# Notebook: a helical minibinder against glutathione peroxidase

The target is a glutathione peroxidase, one of a family of enzymes that reduce peroxides. Every structure and every binding effect described here is computed; none has been measured.

Target sequence: MSSFYDLKPLDKTGQPYDFAQLKGKVVLIVNVASKCGFTPQYKGLEELYQKYRDRGLVIIGFPCNQFAKQEPGTDEEIASFCSLNYGVDFPIMKKIDVNGDNTDPVYKFLKSKKSGLLGFKGIKWNFEKFLVDKNGEVVGRFSSVKTPESLEPEIEKLL

Starting binder sequence: MSREELERRLRRLKRQFEATLMLYNKTGLEIQWVKWRMKEVLKRNGGDVNSPEMRRLMRRLMRLQAKSARAARRLVRLAIQILRTMAELARMQ

Here is the predicted structure of the unmutated complex.
């Protein structure tokens, strides 16, 4: 069975981002979208990252356009939009699918470790969050309505 | 009801649950946006909670919160129906 640290998703430039570098870190993984209506989510995630980055928190955003046909820009446009418009300093990866036959290996792994409500594994909307502890174990899955700020107690427990 | 009919009902209920859950999540993000907008407006107007824009945002927030509550109640009802249908199928084995 592959471990979390064997995953190597592509970054926004198409180069492997090796998850082996995340050993010993608490990791928050979020499927993201680029429309202006998501500014509070991005601002909340950036504030969380700034508060905890020096204590070992890493946040990784995976762009995905499978929900309500979000802006279908190139991976460079999506990363630039998030960086310019929301000021995020955490990594934004290459655009992926999180549901269906072409689900990215990262999300196949995450969904296999944590189900949503009533045992449904599928991602239900933008900004679902997966929390991974310092040993690579998926310890939490939080719906879109769970704000980044409200995750502080869960993150504190793991740091 | 036959096993086949119960299975069709279960699939239908699961689709309805997933659609309602997507609506619930979408509405939740809209609520977050309105709350964020209210904070930004208060910053710009010196804390005036009674401005016309604040009143509009508060009314929109109330409507969205009502929509969220209705979706949440529907999710509970659908979850109960799903569980009952699964129990019926289990008794046919």
């Amino acid at each position: 069975m592959s471990s979390f640290y064997d995953l190597k998703p592509l970054d926004k430039t198409g180069q492997p981002y090796d998850f082996a570098q995340l050993k010993g870190k608490v990791v928050l993984i979020v499927n993201v979208a680029s429309k202006c209506g998501f500014t509070p989510q991005y601002k909340g995630l950036e504030e969380l990252y700034q508060k905890y980055r020096d204590r070992g928190l890493v946040i990784i955003g995976f762009p995905c356009n499978q929900f309500a046909k979000q802006e279908p820009g190139t991976d460079e446009e999506i990363a630039s939009f998030c960086s310019l418009n929301y000021g995020v300093d955490f990594p934004i990866m290459k655009k992926i699918d999180v549901n269906g036959d072409n689900t990215d290996p990262v999300y196949k792994f995450l969904k296999s470790k944590k189900s949503g409500l009533l045992g449904f594994k599928g991602i239900k909307w933008n900004f679902e969050k997966f929390l991974v502890d310092k040993n690579g174990e998926v310890v939490g899955r939080f719906s879109s309505v769970k704000t980044p700020e409200s995750l502080e107690p869960e993150i504190e427990k793991l740091l | 009801m036959s096993r086949e009919e119960l299975e069709r009902r279960l699939r239908r209920l699961k689709r309805q649950f997933e659609a309602t859950l997507m609506l619930y999540n979408k509405t939740g993000l809209e609520i977050q946006w309105v709350k964020w907008r209210m904070k930004e407006v208060l910053k710009r107007n010196g804390g005036d909670v009674n401005s016309p824009e604040m009143r509009r945002l508060m009314r929109r927030l109330m409507r969205l919160q009502a929509k969220s509550a209705r979706a949440a109640r529907r999710l509970v009802r659908l979850a109960i129906q799903i569980l009952r249908t699964m129990a019926e199928l289990a008794r046919m084995q």

The starting design is a 93-residue minibinder that meets the target mainly through its helix 1. Near the start of that face, K14 and F17 sit against the target's F120, and F17 also reaches the target's L117 and L118. One turn on, E18 forms a salt bridge with the target's K124, with L21 and M22 close by. N25 and K26 lie against the target's W125, and N25 and L29 meet its S144. Farther along, Q32 hydrogen-bonds to the target's Q41 and to the backbone of its V145, while W33 and W36 cover its P40. Each design below changes the incumbent, meaning the best design so far, and replaces it only if predicted to bind better.

## 1. L21E

The mutation swaps a greasy side chain for an acidic one in the middle of helix 1. In the incumbent, L21 rests against the target's K124, a hydrophobic residue beside a positive charge.

Carrying L21E, the binder is probably a far stronger binder than the incumbent, so E21 is carried forward. The new side chain keeps its contact with K124 and adds a salt bridge to it. The likely reason is charge: glutamate can pair with a lysine, and leucine cannot.

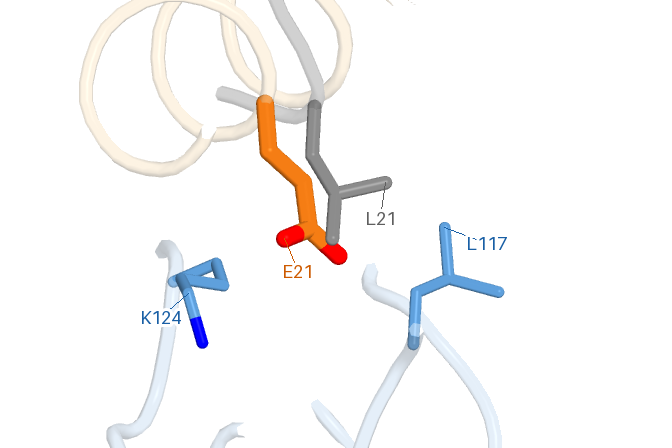
Close-up of L21E, with the old side chain gray, the new one orange and the target's L117 and K124 blue. In every panel, a dashed line is a polar contact in that particular model; the discussion ignores those that don't recur across predictions.

## 2. F17H

F17 sits one turn before E21 and touches three target residues, L117, L118 and F120. The mutation replaces its phenyl ring with the smaller, more polar ring of histidine.

The interaction between the target and the F17H variant is predicted to be essentially unaffected, and the incumbent stays. H17 still touches all three residues, although elsewhere the binder's W33 loses its contact with the target's F38. Both side chains are flat aromatic rings, which may be why the exchange is tolerated.

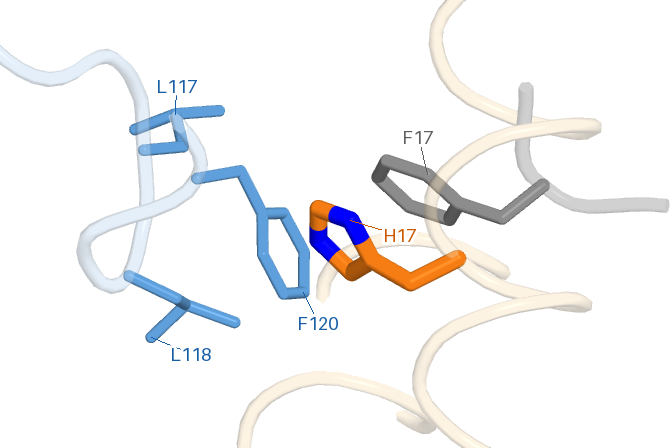
Close-up of F17H, with the target's L117, L118 and F120.

## 3. K14R

K14 is the first residue of helix 1 to contact the target, lying against F120. K14R keeps the positive charge but brings a larger, flatter head group.

With K14R, binding is predicted to come out far weaker than for the incumbent, which is kept. The position of R14 is too uncertain to read contacts from. Charge is conserved, so it cannot be the explanation; the bulkier head group may fit poorly here, but the contacts do not settle it.

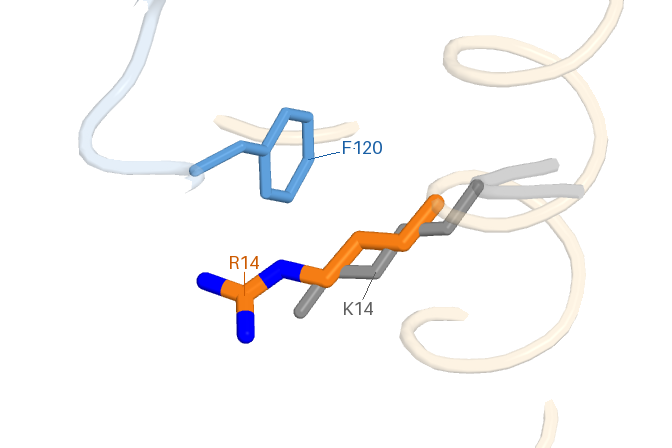
Close-up of K14R, with the target's F120.

## 4. K26T

K26 lies on the stretch of helix 1 that faces the target's W125, and its long side chain rests against that ring. K26T puts a short, uncharged side chain in its place.

Carrying K26T, the binder is probably a far weaker binder than the incumbent, and K26 is retained. T26 has no reliably modelled position. A plausible reason is reach: threonine is much shorter than lysine and may leave the tryptophan partly uncovered.

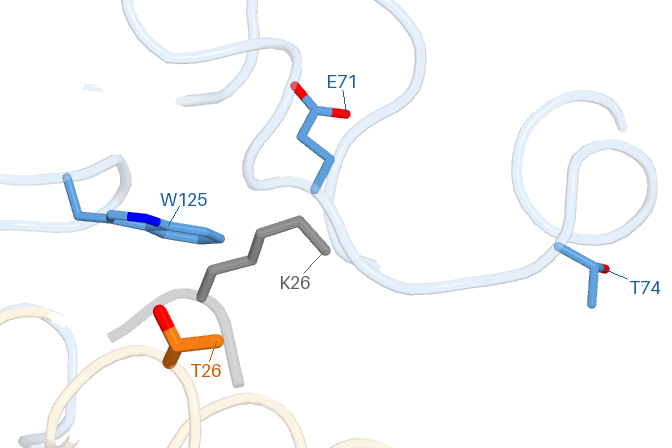
Close-up of K26T, with the target's E71, T74 and W125.

## 5. E21M/M22S/K26L

Three neighbors on helix 1 change together. E21 holds the salt bridge to the target's K124, M22 touches both K124 and W125, and K26 touches W125. The mutations remove both charges and shorten the methionine to a serine.

The interaction between the target and the E21M/M22S/K26L variant suffers badly in the prediction, and the incumbent stands. None of the three new side chains is placed with confidence. Losing the acid that pairs with K124 is a likely contributor, but the three effects cannot be separated here.

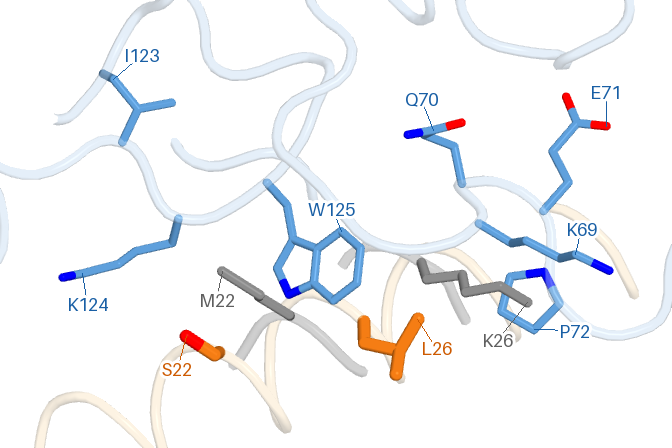
Close-up of K26L and M22S, with the target's K69, Q70, E71, P72, I123, K124 and W125.

## 6. N25Y

N25 lies between two target residues, W125 and S144, and touches both. N25Y replaces this small polar side chain with a large aromatic one, which might stack on the tryptophan or might simply not fit.

With N25Y, binding is expected to come out far weaker than for the incumbent, so N25 remains. The model gives no dependable placement for Y25. Size is the simplest inference: the space that holds an asparagine may be too tight for a tyrosine.

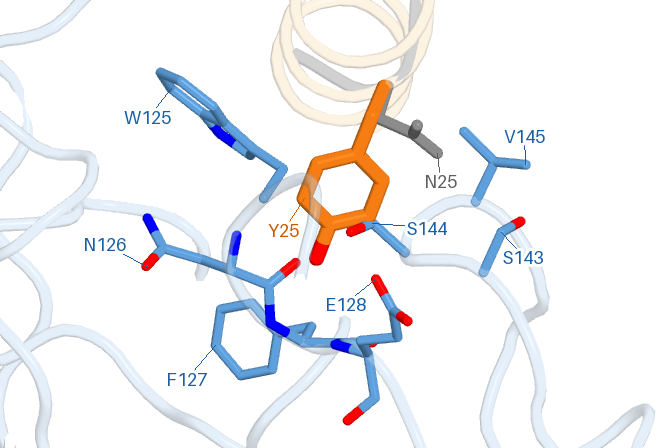
Close-up of N25Y, laid onto the earlier design's pose, with the target's W125, N126, F127, E128, S143, S144 and V145.

## 7. A79F

This mutation moves to helix 2, where A79 only grazes the target's L118. A79F offers a large hydrophobic ring to a hydrophobic patch.

Carrying A79F, the binder is probably a weaker binder than the incumbent, which holds its place. F79 does gain contact with the target's L117 and L118, but the binder's W33 loses F38. The added bulk may disturb how the binder sits, so that more contact at one position brings no net gain.

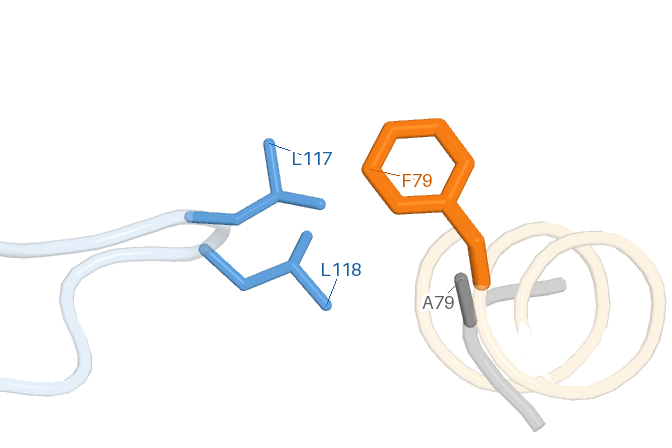
Close-up of A79F, with the target's L117 and L118.

## 8. K14R/E21L/M62R

Two of these positions have been changed before. K14 touches the target's F120, and E21 holds the salt bridge to K124; E21L restores the starting residue. M62, on helix 2, has no steady contact with the target.

The interaction between the target and the K14R/E21L/M62R variant is predicted to suffer severely, and the incumbent is unchanged. No new side chain is confidently placed. K14R alone is already predicted to be far weaker, and E21L gives up the charge pairing, so the result is unsurprising, though M62R's share stays unknown.

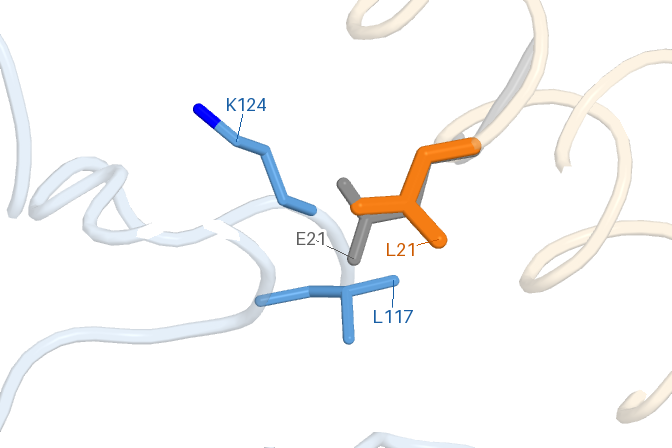
Close-up of E21L, with the target's L117 and K124.

## 9. F17R

F17 again, with its three contacts on the target's L117, L118 and F120. Here the ring gives way to a long, positively charged side chain.

With F17R, binding is predicted to come out far weaker than for the incumbent, and F17 stays. R17 keeps all three contacts and even gains a hydrogen bond to the backbone of L117, while L29 picks up F127. Yet E21 loses its salt bridge with K124, and Q32 its bond to the backbone of V145. A second positive charge near K124 may be what unsettles the pairing.

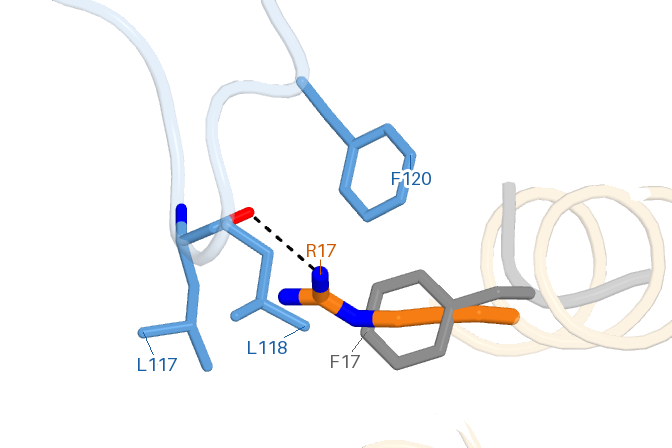
Close-up of F17R, with the target's L117, L118 and F120.

## 10. M86R

M86 lies on helix 2 and makes no steady contact with the target. M86R gives it a longer side chain that can form hydrogen bonds.

Carrying M86R, the binder is probably a stronger binder than the incumbent, so R86 is carried forward. The arginine side chain hydrogen-bonds to the backbone of the target's L118. Nearby on helix 2, I82 now touches F120 and L83 touches L118. The likely gain is that an idle position now takes part in the interface.

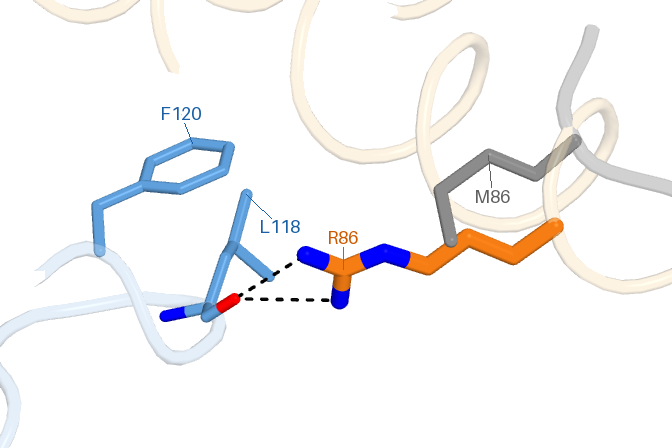
Close-up of M86R, with the target's L118 and F120.

## 11. N25F

N25 still sits against the target's W125 and S144. N25F brings in an aromatic ring like that of N25Y, but without the hydroxyl.

The interaction between the target and the N25F variant suffers heavily in the prediction, and the incumbent keeps its asparagine. F25 cannot be placed reliably. Since both rings fare badly, the hydroxyl is probably not the issue; bulk remains the likelier one.

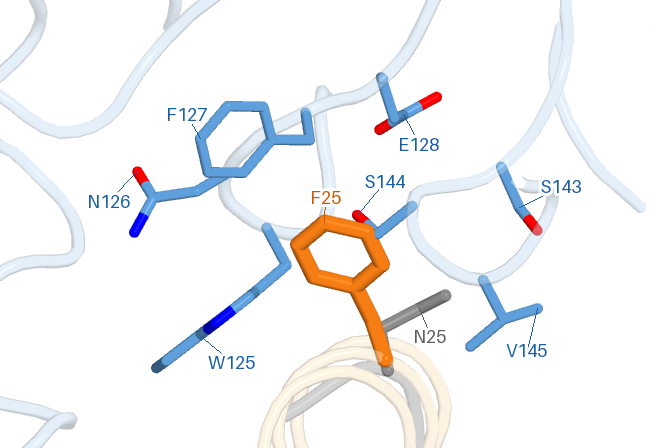
Close-up of N25F, laid onto the earlier design's pose, with the target's W125, N126, F127, E128, S143, S144 and V145.

## 12. G28Q

G28 has no side chain and makes only slight contact with the target's V145. G28Q adds a long polar one.

With G28Q, binding is predicted to come out about equal to the incumbent, which is kept. Q28 does make fuller contact with V145. A polar side chain against an aliphatic one probably earns little, which would fit the flat result.

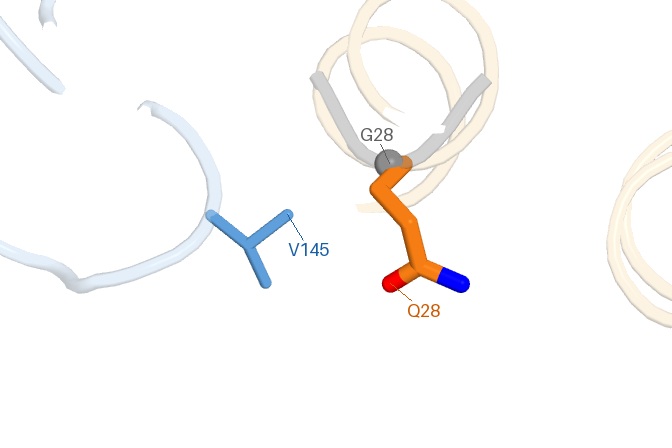
Close-up of G28Q, with the target's V145.

## 13. M22F/G28A/R86M

M22 now touches the target's F67 as well as K124 and W125. G28 grazes V145, and R86 bonds to the backbone of L118. The mutations put a rigid ring at 22, a methyl group at 28 and the original methionine back at 86.

Carrying M22F/G28A/R86M, the binder is probably a far weaker binder than the incumbent, which stays. None of the three replacements has a trustworthy position. R86M undoes a change predicted to help, which likely contributes, but the shares of M22F and G28A cannot be told apart.

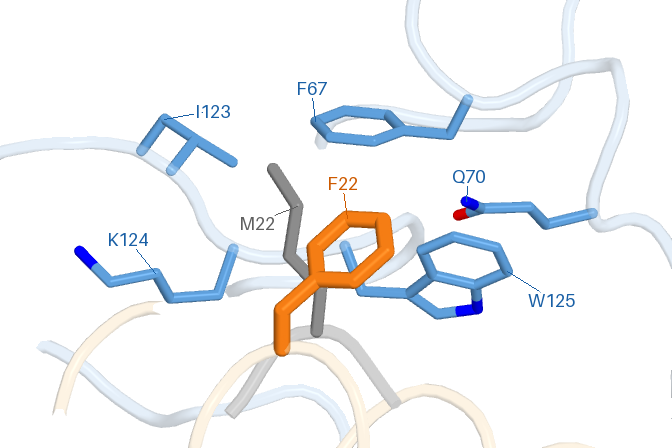
Close-up of M22F, with the target's F67, Q70, I123, K124 and W125.

## 14. K14E/E21Q/R86Y

Three contact residues change at once. K14 lies against the target's F120, E21 is paired with K124, and R86 holds the backbone of L118. K14E reverses a charge, E21Q removes one, and R86Y exchanges a charged chain for an aromatic ring.

The interaction between the target and the K14E/E21Q/R86Y variant is predicted to suffer greatly, leaving the incumbent in place. All three new side chains lack a confident position. Glutamine is close to glutamate in size but carries no charge to pair with K124, so E21Q may be part of the loss.

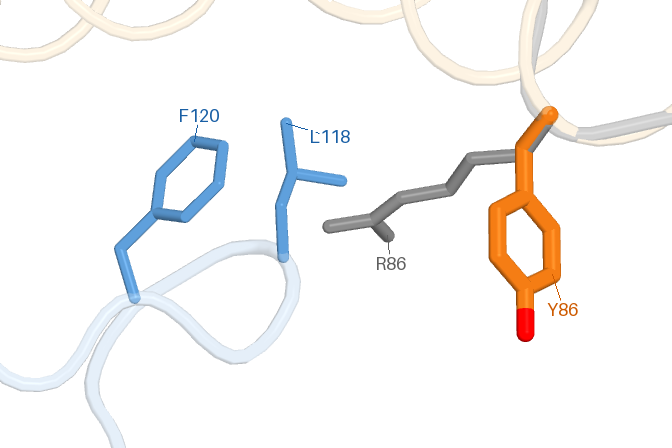
Close-up of R86Y, laid onto the earlier design's pose, with the target's L118 and F120.

## 15. R9K/F17H/E18D

R9 makes no steady contact with the target. F17 touches L117, L118 and F120, and E18 touches K124, without a salt bridge in the incumbent's model. The mutations keep the charge at 9, bring back the histidine at 17 and shorten the acid at 18.

With R9K/F17H/E18D, binding is expected to come out stronger than for the incumbent, and all three are carried forward. D18 forms a salt bridge with K124, and E21 gains L117, while H17 gives up F120 and M22 gives up F67. The second acid pairing with K124 is a plausible source of the gain, though E18D is not tested alone.

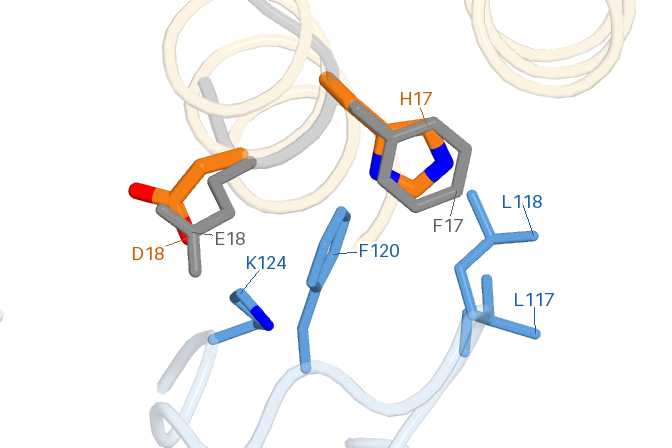
Close-up of F17H and E18D, with the target's L117, L118, F120 and K124.

## 16. Y24F

Y24 sits at the edge of the interface, with a marginal contact to the target's V145. Y24F removes only its hydroxyl.

Carrying Y24F, the binder is probably no different a binder from the incumbent, and Y24 stays. F24 has the same marginal contact. The hydroxyl apparently does little for binding.

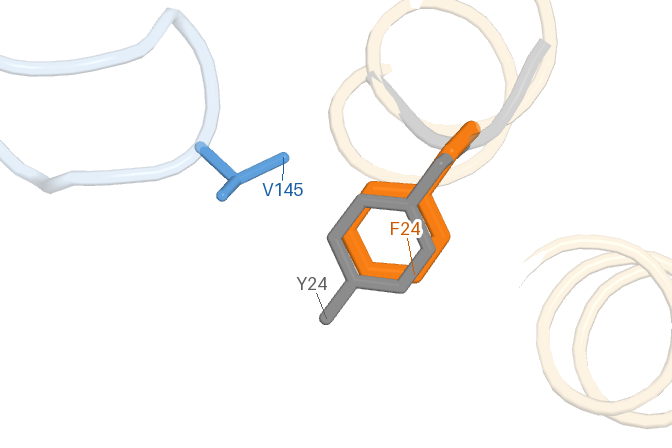
Close-up of Y24F, with the target's V145.

## 17. E21H/L29Y/Q32L

E21 touches the target's L117 and K124 and is salt-bridged to the lysine. L29 lies among F38, Q41, W125 and S144, and Q32 bonds to Q41 and to the backbone of V145. The mutations replace the acid, enlarge the leucine and make the glutamine greasy.

The interaction between the target and the E21H/L29Y/Q32L variant is predicted to suffer severely, and the incumbent stands. H21 keeps its contacts but not the salt bridge. Y29 touches W125 and F127, and L32 touches V145 and T147 without either hydrogen bond. D18 also loses K124, and N25 loses S144. Losing these polar links probably matters, but no single mutation can be blamed.

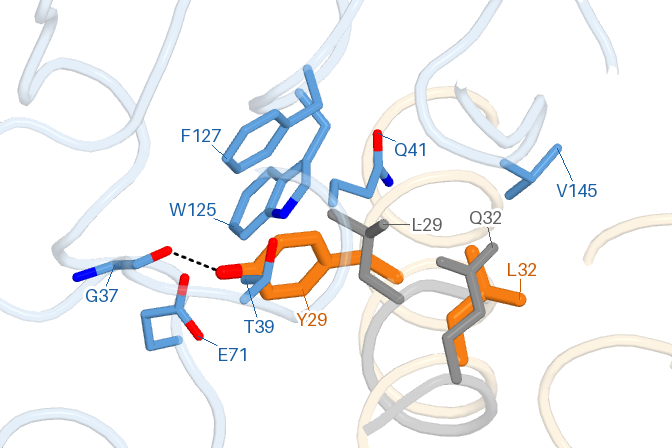
Close-up of L29Y and Q32L, with the target's G37, T39, Q41, E71, W125, F127 and V145.

## The final design

The best design is the incumbent from design 15, which carries L21E, M86R, R9K, F17H and E18D. It is predicted to bind far better than the starting design.

Final binder sequence: MSREELERKLRRLKRQHDATEMLYNKTGLEIQWVKWRMKEVLKRNGGDVNSPEMRRLMRRLMRLQAKSARAARRLVRLAIQILRTRAELARMQ

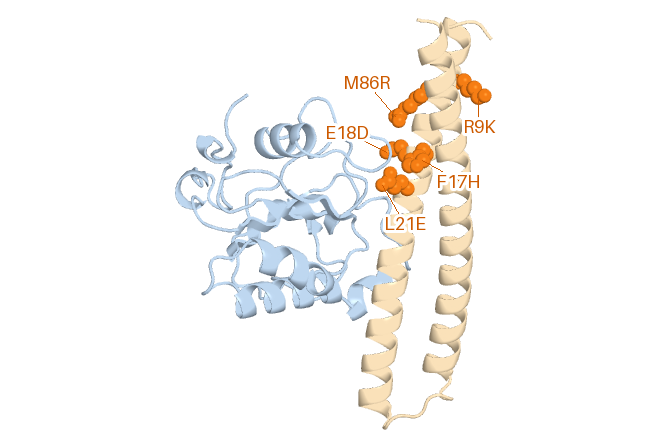
The whole final complex, with the target pale blue, the binder pale orange and the side chains that differ from the start shown as orange spheres.

## What this target wants from a binder

The predictions favor a helix whose acids face the target's K124. Glutamate at 21 has the clearest support: it helps alone, and every variant that removes it is predicted to be far weaker, though always alongside other changes. Aspartate at 18 looks like a useful second acid, with the doubt that it arrives in a group.

Around that charge center, the helix needs side chains of the right size. Position 25 favors a small polar asparagine against W125 and S144, and both large rings tried there fare badly. Position 26 favors a long lysine over a short threonine. Position 14 favors lysine, and even arginine is predicted to be far worse. Position 17 accepts phenylalanine or histidine beside L117 and L118, but not arginine. At 32, the glutamine that bonds to Q41 and the backbone of V145 seems worth keeping, though it is changed only in company.

On helix 2, position 86 favors an arginine that reaches the backbone of L118, while position 79 is better left as a small alanine. Positions 24 and 28 tolerate the single changes tried and offer little to gain.

What to avoid is bulk in tight places, extra positive charge near K124, and the assumption that more contact means better binding: A79F and F17R both add contacts and are still predicted to be weaker.